Designing a minibinder against a YqgF/RNase H-like domain

A phenylalanine on a strand marks this site on the YqgF/RNase H-like domain-containing protein from Actinomycetota, with a tyrosine to one side and an acidic patch to the other. Nothing here is measured: the structures are predicted, and each effect comes from comparing modelled interfaces.

Target sequence: MNILSIDYGERYLGLAVYVTKSNTKFALKIVDTKKSDLIEVLKNVVSEYSISKVAIGYPIGLNNNPTRMSGLTDEFIKNILLNKLDIDVIKVDERMTSSVVTKSNKERIDDISALEILETYLSNV

Starting binder: QRRMSEEALRRFAREKVEEFFRKTSDPALERIADRMAESAARLMRRGRAAEAVEQVERFIAAQ

The binder has three helices. Its second lies across the target's Phe26 and reaches the acidic Glu107 and Asp111, while its third meets Ser22 to Thr24. Every replacement is in the binder, and each mutant is compared with the working design, the best so far.

1. What does Glu51Asp do? Predicted binding is essentially unchanged. In the third helix, Glu51 sits near the target's like-charged Glu119, whereas the shorter aspartate makes no steady contact. Easing that repulsion brings no evident gain, and the starting design stays.

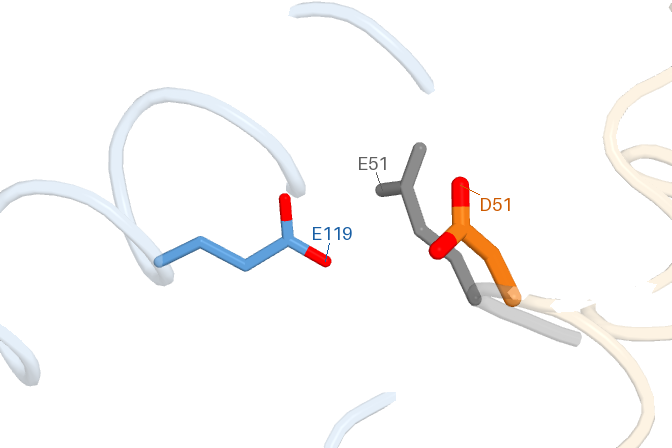
Glu51Asp beside the target's Glu119, with the old side chain gray, the new orange and target residues blue. The close-ups each come from a single predicted structure, whose polar contacts are dashed; some don't hold up in repeat predictions, and the text doesn't count them.

2. What about Arg35Leu + Arg46Gly + Glu51Asp? This mutant is expected to reduce affinity, and its placement is uncertain. Arg35 originally rests on the target's Phe26 and Leu28, while Arg46 hydrogen-bonds to the Thr102 backbone and lies against Ile109 and Ile112. Since Glu51Asp alone is neutral, suspicion falls on those arginine replacements.

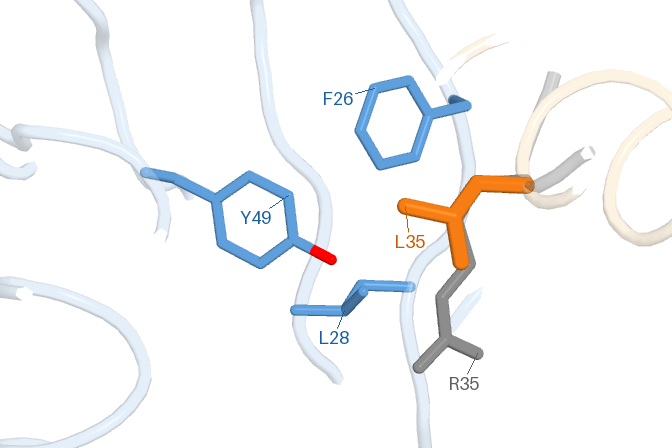
Arg35Leu with the target's Phe26, Leu28 and Tyr49.

3. How does Arg35Gln + Arg45Ser + Phe59Val fare? It is predicted to be damaging, with no reliable binding arrangement. Besides altering position 35, it removes the charge that pairs with the target's Glu107 and shrinks the side chain covering Ser22 and Thr24. Any of these could contribute.

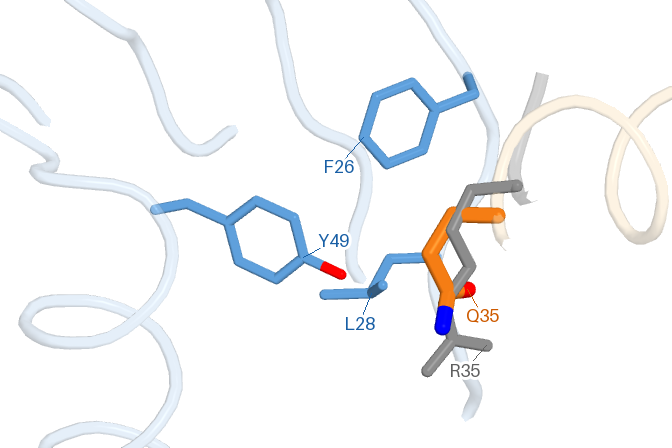
Arg35Gln near the target's Phe26, Leu28 and Tyr49.

4. Does Arg45Lys make a difference? It is predicted to be tolerated, leaving the working design as it is. Lysine keeps arginine's salt bridge to the target's Glu107, suggesting that either long, positive side chain serves here.

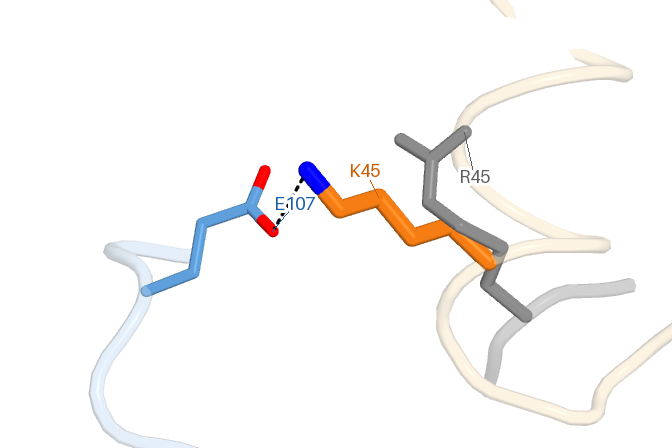
Arg45Lys facing the target's Glu107.

5. What follows from Arg35Asp + Arg42Lys + Val56Ile? Predicted binding is improved, and this becomes the working design. Asp35 still touches the target's Phe26 and Leu28 and adds a hydrogen bond to Tyr49. Lys42 keeps the Asp111 salt bridge but gives up arginine's contacts with Glu107, Arg108 and Ile112. Position 56 has no steady target contact either way. The Tyr49 bond may help, but no replacement is tested alone.

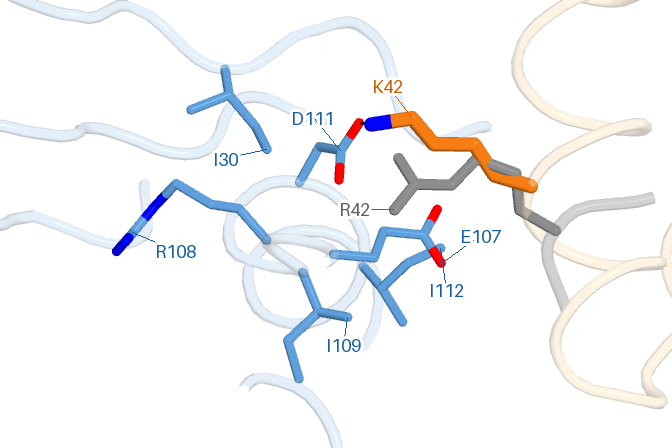
Arg42Lys among target residues including Glu107, Arg108, Asp111 and Ile112.

6. What is the effect of Ala28Met + Met36Phe? The pair is expected to enhance affinity and is carried forward. Met28 reaches the target's Tyr49, where alanine had no steady contact, and position 36 trades Phe26 for Thr24. The binder shifts, and its Lys42 gains a hydrogen bond to the backbone of the target's Leu28. The larger nonpolar side chains may cover the site better.

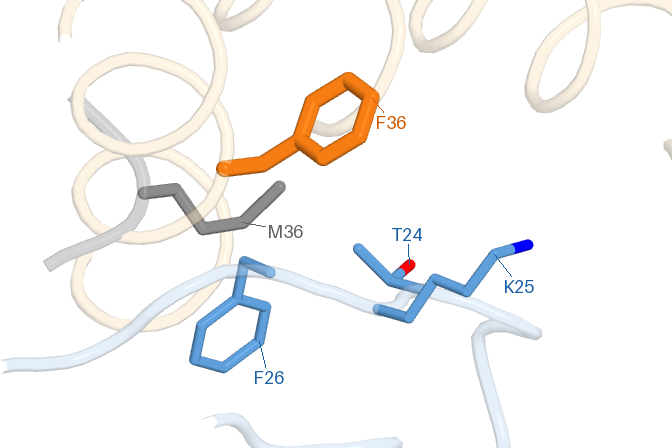
Met36Phe with the target's Thr24, Lys25 and Phe26.

7. How does the binder respond to Asp26Ala + Lys42Thr + Ala62Gly? Predicted binding is greatly reduced, and no pose can be trusted. Asp26 and Ala62 only graze the target's Lys21 and Asn23, whereas Lys42 holds Asp111 and the Leu28 backbone. Short, uncharged threonine is therefore the leading suspect, although glycine could also loosen the third helix.

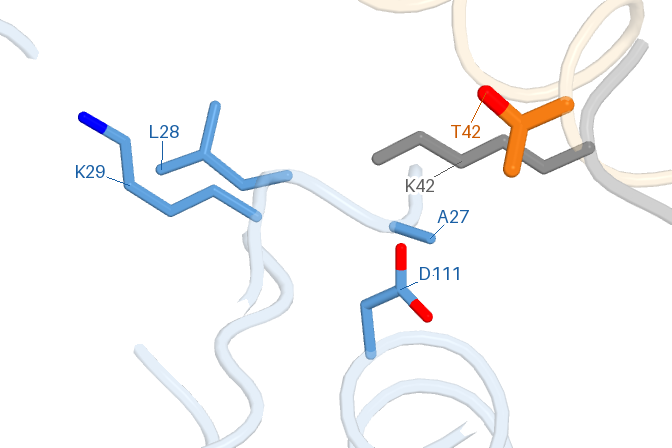
Lys42Thr with the target's Ala27, Leu28, Lys29 and Asp111.

8. And Phe36Trp + Ser39Phe? These are predicted to be severely damaging, leaving the binder's position unresolved. Phe36 lies on the target's Thr24, and little Ser39 fits against Phe26 and Ala27, hydrogen-bonding to the latter's backbone. Phenylalanine cannot make that side-chain bond, and the added bulk may crowd the helix off the strand.

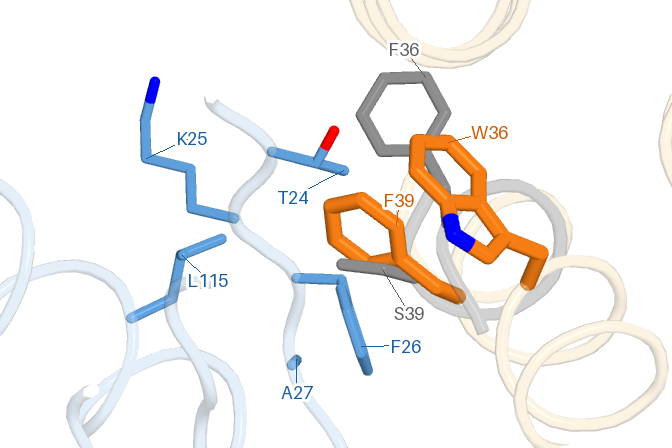
Phe36Trp + Ser39Phe beside the target's Thr24 to Ala27 and Leu115.

9. What happens with Leu9Lys? It is expected to reduce affinity sharply. Neither residue at this first-helix position contacts the target steadily. The binder's Lys42 loses its backbone bond and Arg45 regains Glu107, which hardly explains the drop. Possibly a charge here disturbs the packing between the binder's own helices.

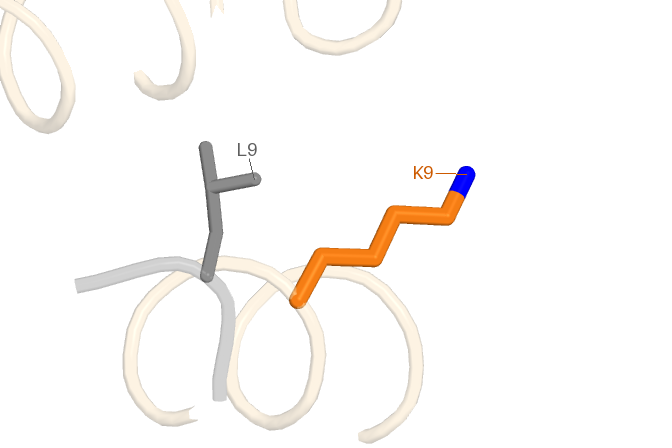
Leu9Lys, with the old binder laid onto the new pose and no target residue near enough to draw.

10. Where does Asp35Ile + Phe36Ser + Gln63His lead? Predicted binding is much reduced, without a dependable pose. Isoleucine cannot repeat Asp35's hydrogen bond to the target's Tyr49, and serine offers Thr24 far less surface than Phe36. The terminal Gln63 only brushes Ser22 and Asn23, so the central replacements seem the likelier cause.

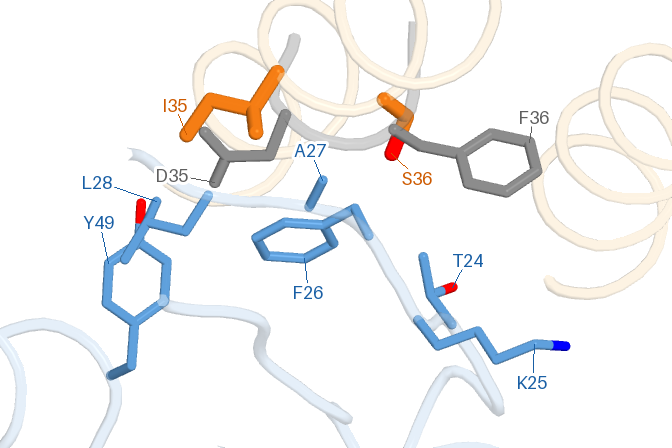
Asp35Ile + Phe36Ser with the target's Thr24 to Leu28 and Tyr49.

11. What comes of Asp35Glu? It is predicted to be advantageous and joins the working design. The longer glutamate stays on the target's Phe26 but loses Tyr49, hydrogen bond included. Meanwhile the binder's Phe21 and Asp26 settle against the target's Lys21. The contacts offer no clear explanation, though glutamate generally suits a helix better than aspartate.

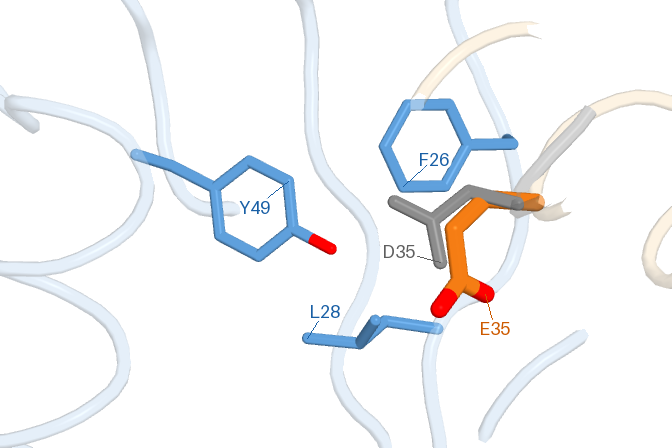
Asp35Glu with the target's Phe26, Leu28 and Tyr49.

12. How do Phe59Val + Ala62Ser compare? They are expected to reduce affinity. Valine still touches the target's Thr24, and Ser62 hydrogen-bonds to the Ser22 backbone where alanine only skimmed Asn23. However, the binder's Lys42 loses its backbone bond and Arg46 leaves the target's Ile112. Both mutants with Val59 fare worse, hinting that the larger ring is useful.

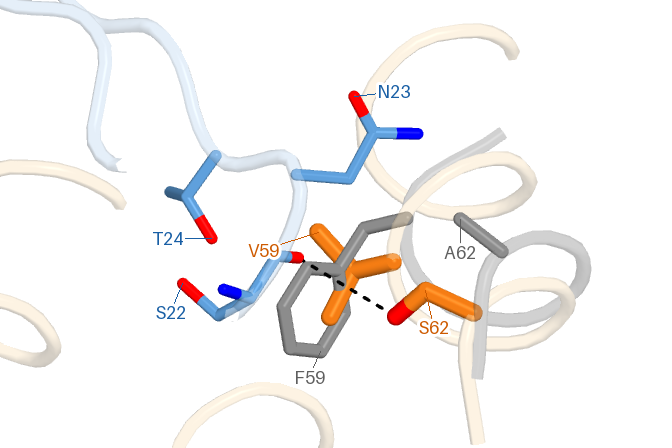
Phe59Val + Ala62Ser near the target's Ser22, Asn23 and Thr24, with the old binder laid onto the new pose.

13. What does Ala13Val + Glu35Asp bring? The pair is predicted to be strongly damaging. Position 13, in the first helix, has no steady target contact before or after. Asp35 restores the hydrogen bond to the target's Tyr49, while the binder's Ile32 leaves Thr24. Evidently that bond does not ensure a better design.

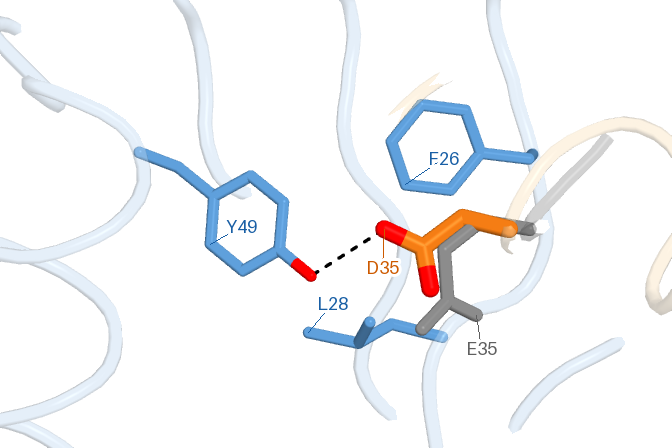
Glu35Asp beside the target's Phe26, Leu28 and Tyr49.

14. And what of Gln1Ser + Glu30Arg + Glu35Asp? Predicted binding is greatly reduced. Positions 1 and 30 make no steady target contact in either form. Asp35 again bonds to the target's Tyr49, and binder contacts with the target's Lys21 and Thr24 are lost. This fits a preference for glutamate, although the other replacements may share the blame.

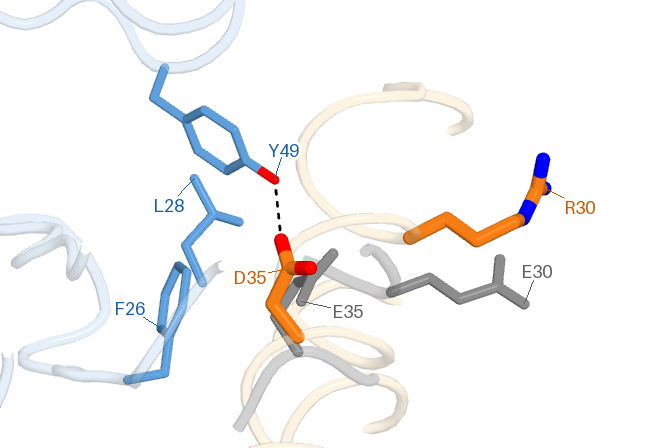
Glu30Arg + Glu35Asp with the target's Phe26, Leu28 and Tyr49.

15. What results from Ala13Val + Phe21Lys? This mutant is expected to enhance affinity and becomes the working design. Val13 makes no steady target contact, and lysine gives up phenylalanine's hold on the target's Lys21 and Ser22. The binder shifts, bringing its Ile32 onto the target's Phe26 and Tyr49, and its Glu35 onto Leu28. The benefit may come from this reseating. Val13 also appears in mutant 13, so its effect cannot be judged apart from its companions.

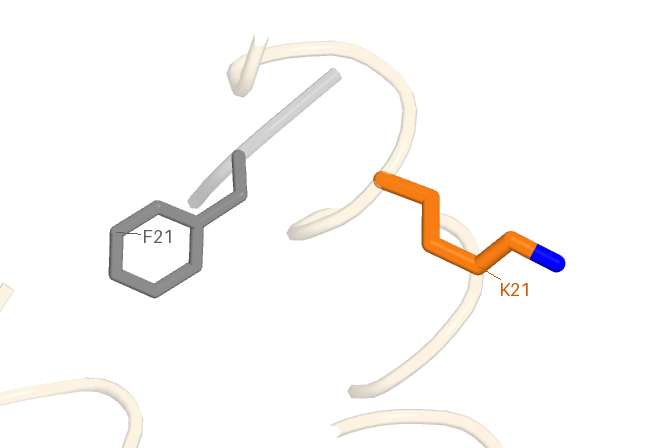
Phe21Lys, with the old binder laid onto the new pose and no target residue within drawing range.

16. How does Lys42Ser + Glu51Arg turn out? It is predicted to be damaging. Arg51 turns repulsion into salt bridges with the target's Glu116 and Glu119 and touches Leu115, but Ser42 abandons Asp111. The binder shifts, and its Arg31 and Glu35 slip from the target's Tyr49 and Leu28. The new charge pairs apparently cannot offset these losses; Glu51Arg alone remains untested.

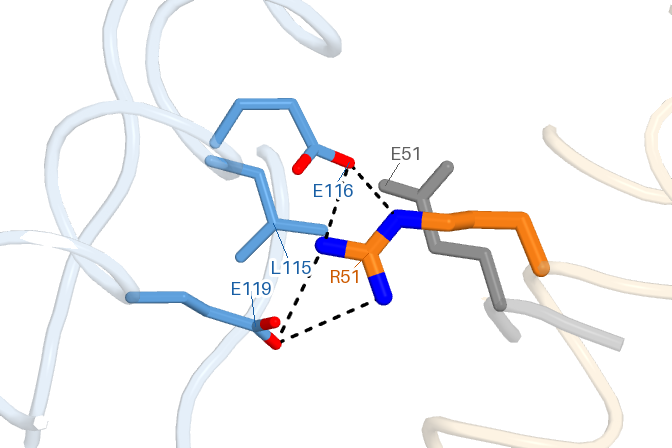
Glu51Arg with the target's Leu115, Glu116 and Glu119, the old binder laid onto the new pose.

The best design overall is mutant 15, carrying Ala13Val + Phe21Lys + Ala28Met + Arg35Glu + Met36Phe + Arg42Lys + Val56Ile. Its predicted binding is far better than the starting binder's, and its interface is modelled with confidence.

Final binder: QRRMSEEALRRFVREKVEEFKRKTSDPMLERIADEFAESAAKLMRRGRAAEAVEQIERFIAAQ

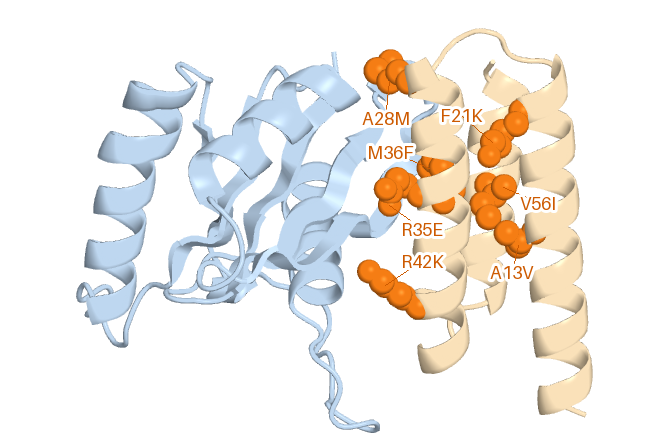
The final complex, with the target pale blue, the binder pale orange and side chains that differ from the start as orange spheres.

The predictions favor a second helix seated closely on the target's Phe26 and Tyr49, with nonpolar Met28, Ile32 and Phe36 providing cover. They prefer glutamate at binder position 35, which here does hydrogen-bond to Tyr49, and retain a small serine at 39 for the target's Ala27 backbone. The acidic patch suits long, positive side chains: binder Lys42 for Asp111, arginine or lysine at 45 for Glu107, and Arg48 for Glu116 and Glu119. The binder's Arg46 holds the target's Thr102 backbone, and its Phe59 rests on Val19.

Leu9Lys and a return to Asp35 are best avoided. On the less certain evidence of combined replacements, so are extra bulk at 36 and 39 and small side chains at 36, 42, 46 or 59.